A tryptophan on a strand of ParE, a plasmid stabilization system protein from Rhizobiaceae, offered a broad aromatic face to the binder, a 118-residue nanobody. Around it lay acidic residues, arginines and hydrophobic side chains. All structures and effects on binding were computed, and none was measured.

Target: MEVVYLPQAVADLRWMRRYYVSIFPQGAKRAREQVVATERLLSGNPHVGEMLGIADVREFPIRRTPFTFIYRIRSERVEILRVWDQRGDPGRFSV

Starting nanobody: QVQLVESGGGLVQAGGSLRLSCAASGSLSGISRLGWYRQAPGKERELVAAILRASTTTYYADSVKGRFTISRDNAKNTVYLQMNSLKPEDTAVYYCAAINVLAGITYWGQGTQVTVSS

A model of the two together, with the target as the first chain:
Amino acid sequence: MEVVYLPQAVADLRWMRRYYVSIFPQGAKRAREQVVATERLLSGNPHVGEMLGIADVREFPIRRTPFTFIYRIRSERVEILRVWDQRGDPGRFSV
Amino acid sequence: QVQLVESGGGLVQAGGSLRLSCAASGSLSGISRLGWYRQAPGKERELVAAILRASTTTYYADSVKGRFTISRDNAKNTVYLQMNSLKPEDTAVYYCAAINVLAGITYWGQGTQVTVSS
């Protein structure tokens, strides 16, 4: 099943990459590898994520990172809606 | 939209216990999880515990595992943090949070002070 990133998730992923480059460059390669591995896992096993109870949205952690895919399943694709930092950086998206 | 009110903070001796409460009111539409964060003086706010709104799945910081327990009462829209075996390093302002992960928005309470004396 194809994995696609929706616009908010693209922005989240760009932020995540900048975070690793500036704050934790030693982890950047591992993080990229884990993102790819998680994409492949969801492509073959789209239902493994925990249901969030809001519409048909699921979450699945990106191993060895503080980040989680927020996604939904469509007929021919997995749509990544957000790449969420479980540490809860309050300054990033505070209201 | 959503309003959060924390209670239960205070001064306690090391080894003691406290129970924090967070009452959520207003619209919970889009909120996927509720949780507790803390901020000690001179430090960044950090996750303590979270609970998914639609399930019993919980998350804990390594520093509190085995000592703290998050729970909820869905009928009251209230989340609790039972804090046992408290240590001086647990001293912080504790904040309740409601998280809309799709919108990327976190709603915060005003915080409640927890002080653990040695």

Numbering ran sequentially along each chain, without an antibody scheme. In the starting model, the binder's CDR3 supplied most of the hydrophobic contact: I99 and V101 lay against the tryptophan, target W84, while L102 reached target I54, V57 and L81. Binder R33 in CDR1 formed a salt bridge with target E59, and CDR2 hydrogen-bonded to target E50 and E59. Each mutant was compared with the parent, the best design up to that point. All mutations were in the binder.

G104R/I105K was predicted to be harmless. G104 in CDR3 had only grazed the target. The arginine formed a salt bridge with target D12 but also lay against the like-charged R82, so attraction and repulsion may have cancelled. K105 gave up the isoleucine's contact with target V95. The parent stayed.

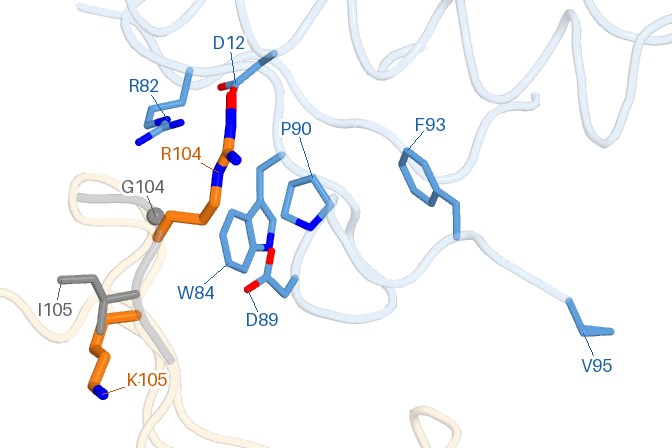
G104R/I105K near target D12, R82 and V95, with old side chains gray, new ones orange and target residues blue. The close-ups each come from a single predicted structure, whose polar contacts are dashed; the text counts only contacts that most of the models share.

S32R/Y59D was expected to be a far weaker binder. No reliable pose emerged, so the new contacts were unknown. A bulky charge in CDR1 may have suited target L52 and I54 poorly, and an aspartate in CDR2 could have repelled target E59, to which the tyrosine had hydrogen-bonded.

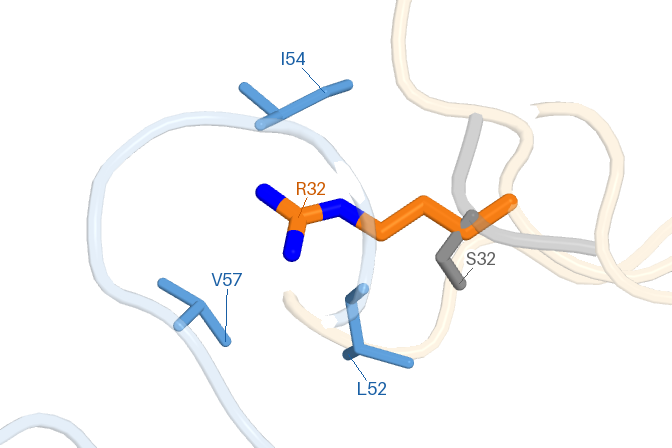
S32R beside target L52, I54 and V57.

For T57M/G104D, the prediction was essentially no change. M57 in CDR2 replaced a hydrogen bond to target E50 with simple packing, while D104 gained a salt bridge to target R82 and a hydrogen bond to W84. One polar gain may have offset one loss, and neither mutation was kept.

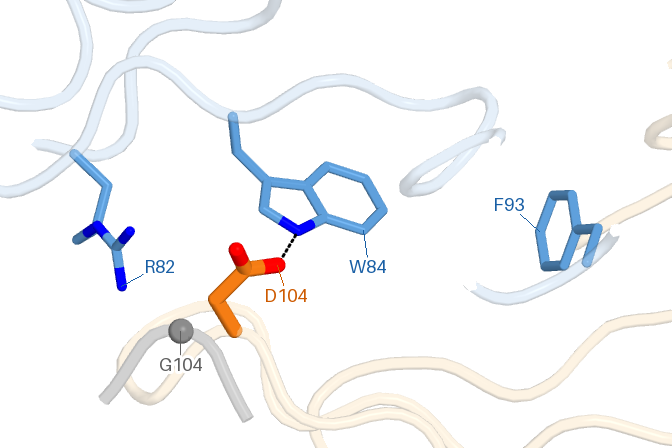
G104D with target R82, W84 and F93.

L52K alone was predicted to be harmless. The CDR2 leucine had rested on target E50 and L52, and the lysine formed salt bridges with both E50 and E59. The charges matched, but binder Y59 lost its hydrogen bond to target E59, and desolvating charged groups can cost much of what pairing them returns. The parent was retained.

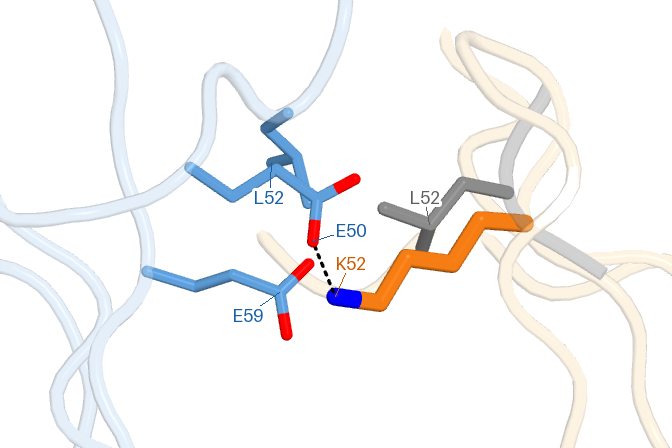
L52K with target E50, L52 and E59.

The double mutant R33K/L102Q came out as a weaker predicted binder, with no dependable pose. Lysine kept the charge of R33 but lacked the guanidinium that had paired with target E59. Glutamine put a polar group where leucine had met target I54, V57 and L81. Either change could have been responsible.

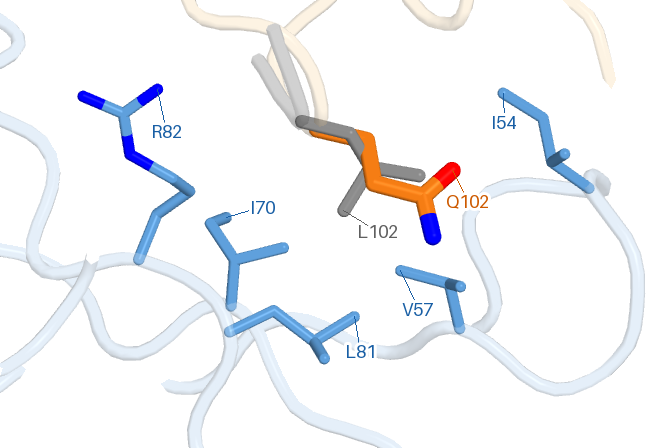
L102Q among target I54, V57 and L81.

T106I was predicted to be helpful. The CDR3 threonine had made only glancing contact with target F93 and V95. Isoleucine packed against the F93 ring, and the two backbones formed a hydrogen bond. A similarly branched but fully nonpolar side chain probably suited this aromatic neighbour better. This mutant became the parent.

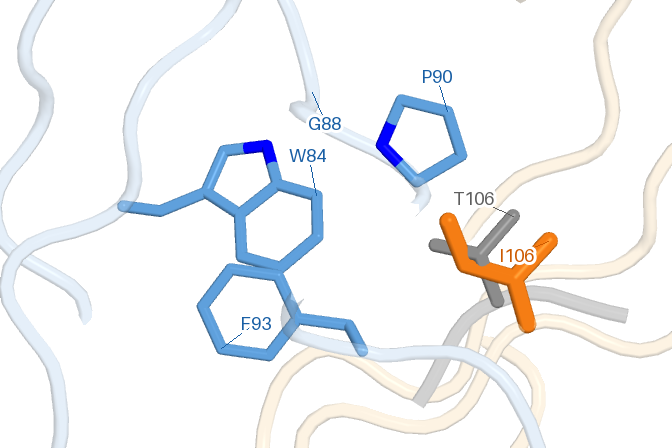
T106I near target W84, P90 and F93.

On that background, L52K/I105K was expected to be a stronger binder. K52 again replaced leucine packing with salt bridges to target E50 and E59, and K105 kept contact with target V95. Binder I106 gained a backbone hydrogen bond to V95, and binder W108 a hydrogen bond to target S94. Both mutations had appeared in neutral mutants before, so the gain may have depended on their pairing or on I106. Both were carried forward.

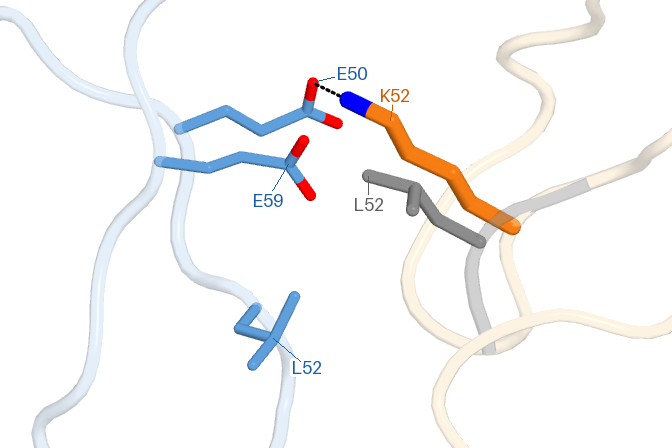
L52K with target E50, L52 and E59.

G30S/G104N made no appreciable predicted difference. Position 30 in CDR1 stayed at the fringe of target I54. N104 packed against target R82, W84 and F93 and hydrogen-bonded to R92 and S94, but binder I106 lost both backbone bonds. CDR3 seemed to have swapped one attachment for another, and the parent stayed.

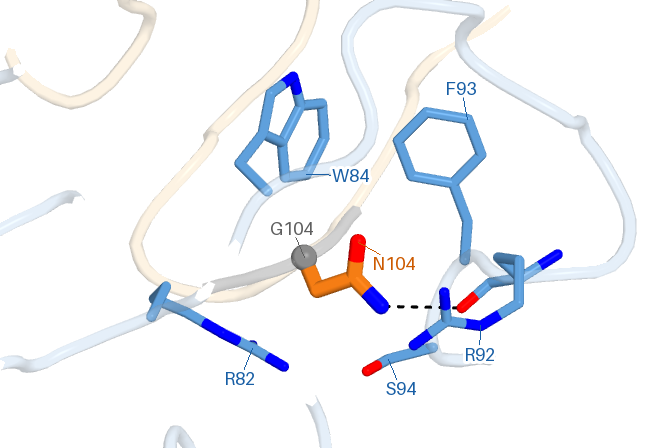
G104N with target R82, W84, R92, F93 and S94.

S32T/Y59N was predicted to be harmful. T32 added target I54 to the serine's contact with L52, and N59 bonded to the backbone of target Q86, which the tyrosine had hardly reached. These local gains did not explain the result. Farther away, binder I106 lost its backbone bonds and binder Y107 left target V95.

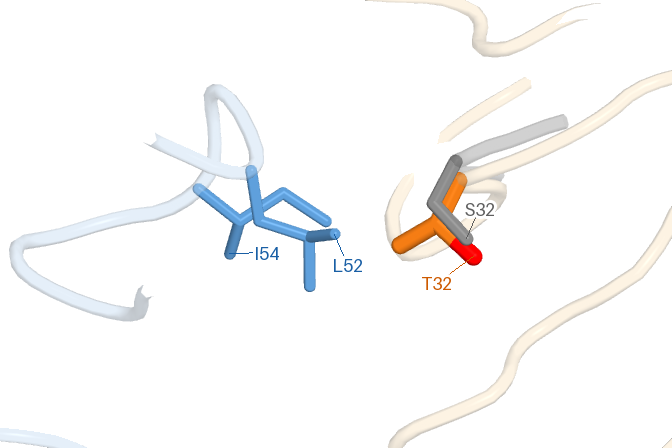
S32T beside target L52 and I54.

Weaker binding was expected for T57L/Y59L/G104A. Position 57 remained marginal to target E50, while L59 picked up contact with target Q86 and A104 with F93. Binder I106 and Y107 suffered the same losses as in the previous mutant. The small nonpolar additions apparently did not compensate, though no single mutation could be blamed.

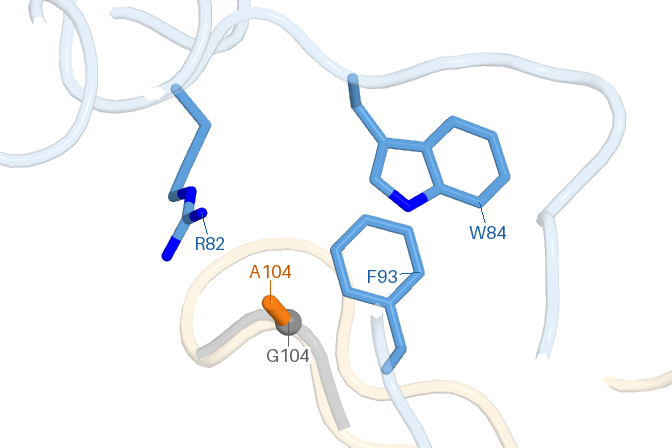
G104A near target R82, W84 and F93.

The prediction for G104E/Y107L was harmful. E104 formed salt bridges with target R82 and R92 but approached the like-charged D12. In CDR3, L107 failed to keep the tyrosine's hold on target V95, and binder K105 and I106 let go of that residue too. Releasing the target's C-terminus may have outweighed the new ion pairs.

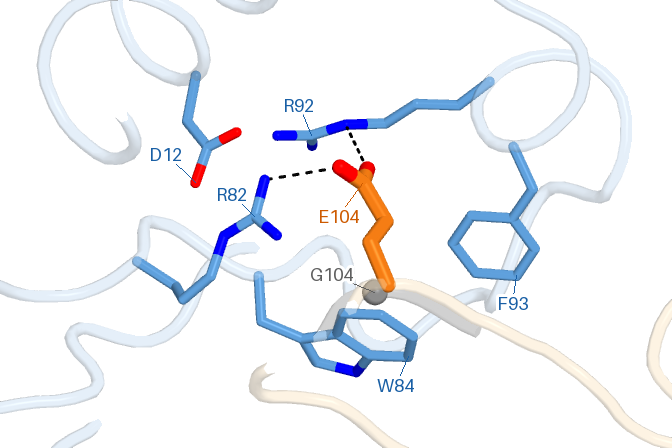
G104E among target D12, R82 and R92.

K52L/G104R was predicted to be harmless and was not kept. Restoring leucine traded two salt bridges for packing on target L52 and E59. R104 paired with target D12 and bonded to the backbones of R92 and S94, but sat near the positive charges of R82 and R92. The result suggested that the K52 salt bridges were not indispensable.

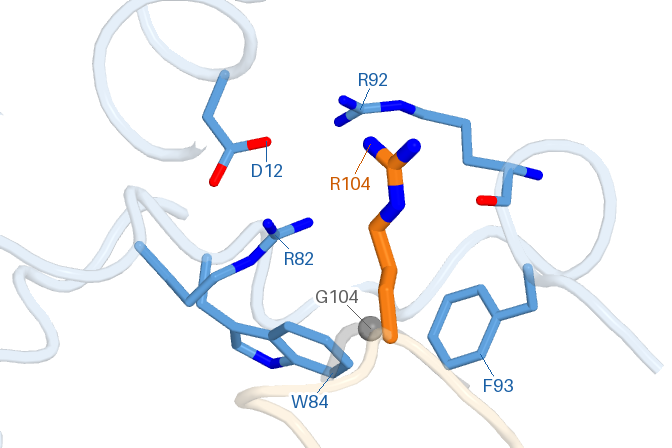
G104R among target D12, R82, R92 and F93.

By itself, L102P was expected to give a weaker binder. The leucine had packed against target L81 in this parent, whereas proline lay on target L52 and I54. Binder I106 lost its backbone bonds and binder Y107 its contact with target V95. Proline restricts the backbone, and in this version of CDR3 it may have displaced the rest of the loop.

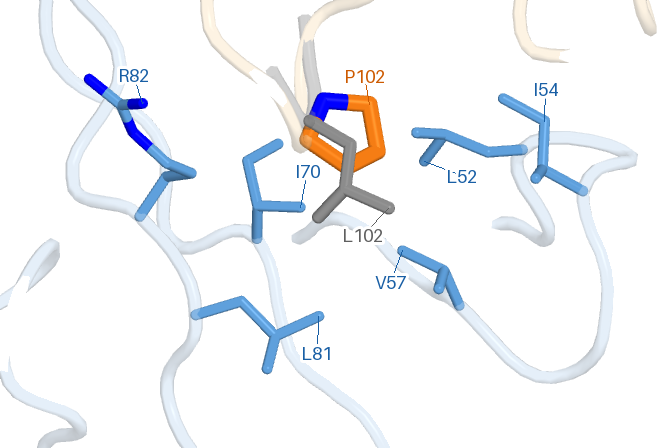
L102P near target L52, I54 and L81.

L102Y was predicted to be harmful. Tyrosine kept target L81 and added I54 and V57, but binder S32 came off target L52 and binder W108 off target S94. The larger ring may have shifted the nanobody, gaining local contact at a cost elsewhere.

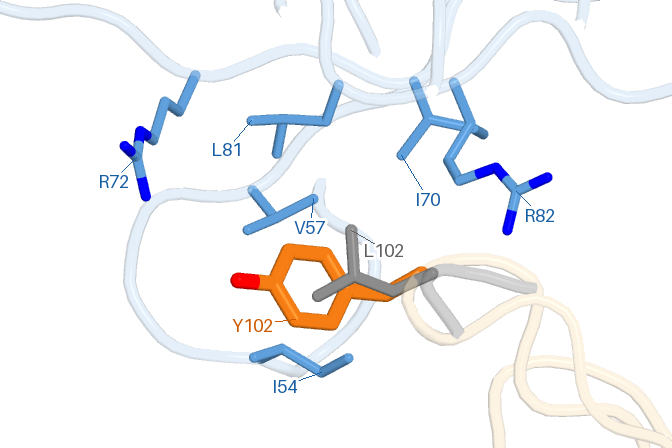
L102Y among target I54, V57 and L81.

R33Q was expected to be a much weaker binder. Arginine had formed a salt bridge with target E59 and a hydrogen bond with Q86. The shorter, neutral glutamine made neither and only brushed target W84 and Q86, while binder K105 and I106 also lost contacts. As a lone mutation, it pointed to R33 as an anchor of the interface.

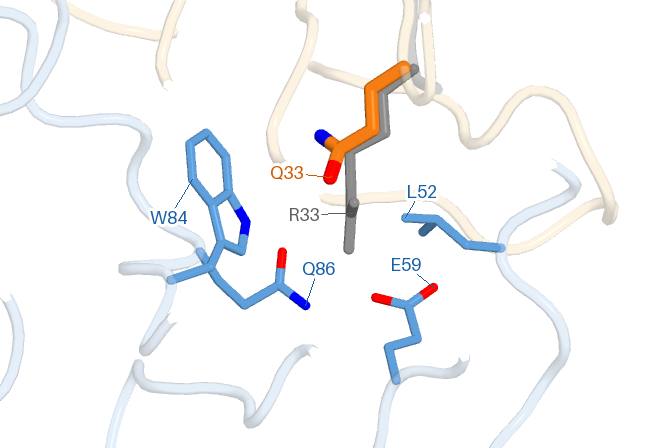
R33Q with target E59, W84 and Q86.

K52L/G104R/K105L left predicted binding about where it was. Binder L52 again exchanged salt bridges for packing, and binder Y59 recovered its hydrogen bond to target E59. R104 made a backbone bond to target S94 but faced R82 and R92 without pairing to D12. L105 touched target S94 instead of V95. These exchanges appeared to balance, and the parent stayed.

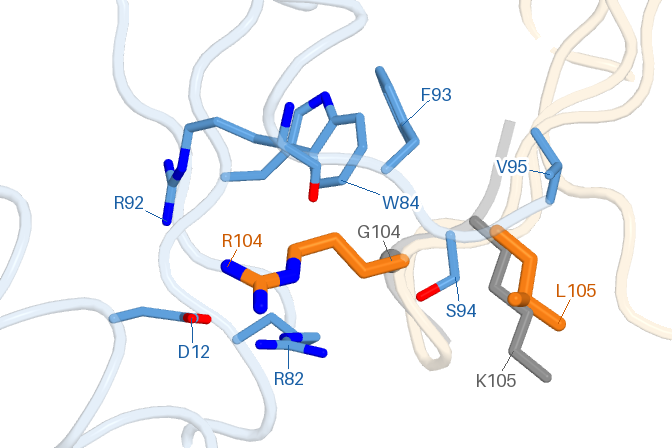
G104R/K105L with target R82, R92, S94 and V95.

T56D/L102P/G104N was predicted to be helpful and became the parent. Position 56 in CDR2 had no lasting contact before or after. P102 left target L81 for L52 and I54. Where glycine had contributed little, N104 packed on target R82 and F93 and hydrogen-bonded to W84 and the backbones of R92 and S94. Proline had been harmful alone and asparagine neutral alongside G30S, so the two may have supported a loop shape that neither secured separately. A contribution from D56 could not be excluded.

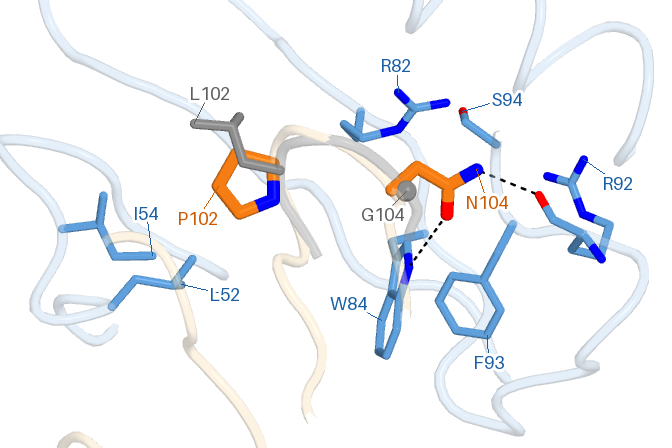
L102P/G104N with target L52, I54, R82, W84, F93 and S94.

Much weaker binding was predicted for S32G/S55N/V101L. G32 lost the serine's contact with target L52, while N55 in CDR2 preserved the hydrogen bond to target E50. L101 kept target I70 and W84 and added F93, but binder P102 left target L52 and binder N104 lost its bond to R92. The larger leucine may have nudged CDR3, or glycine may have loosened CDR1.

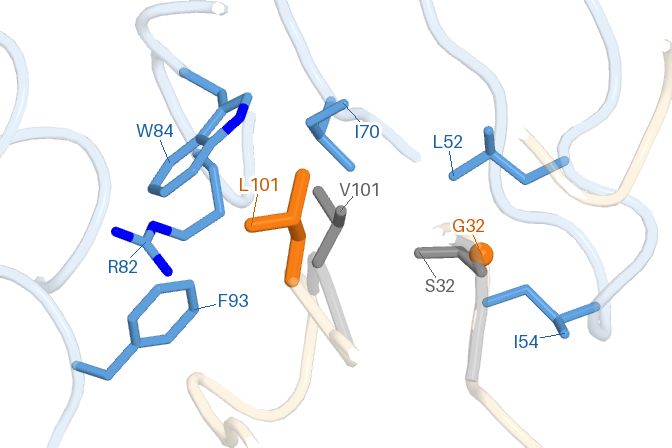
V101L and S32G near target L52, I70, W84 and F93.

The best design overall carried L52K/T56D/L102P/G104N/I105K/T106I. It had a confidently modelled interface and was expected to be a far stronger binder than the starting nanobody.

Final sequence: QVQLVESGGGLVQAGGSLRLSCAASGSLSGISRLGWYRQAPGKERELVAAIKRASDTTYYADSVKGRFTISRDNAKNTVYLQMNSLKPEDTAVYYCAAINVPANKIYWGQGTQVTVSS

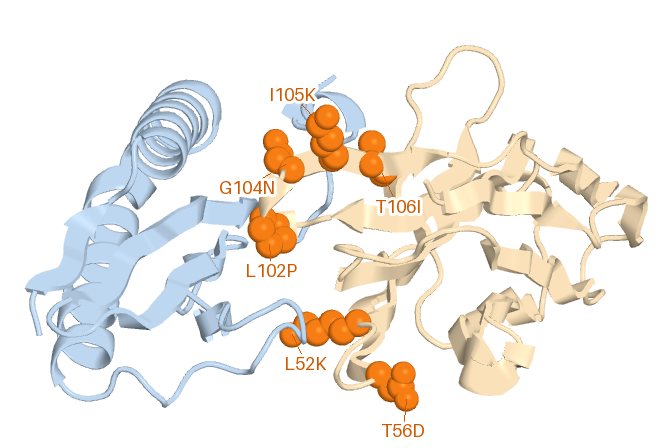
The final complex, with the target pale blue, the binder pale orange and the side chains that differ from the start as orange spheres.

Taken together, the predictions favored positive charge facing target E50 and E59. Binder R33 had the clearest support, and removing its charge was very costly. K52 paired with both glutamates and S55 hydrogen-bonded to E50, although leucine at binder position 52 was tolerated alongside G104R.

On the hydrophobic surface, the predictions favored compact nonpolar side chains: binder V101 against target I70 and W84, and binder I99 and I106 against target F93. Binder P102 suited target L52 and I54 only in the company of N104 and D56. At binder position 104, amid target D12, R82 and R92, the best design used a neutral amide that could bond to W84 and the nearby backbone. No mutant with a charge there improved on its parent.

The predictions argued against tyrosine at binder position 102, or proline there on its own. Every mutant that altered binder S32 or Y59 also fared worse, as did those that pulled binder Y107 off target V95, though these effects were never isolated. Added contacts at one position were a poor guide unless the rest of the interface held.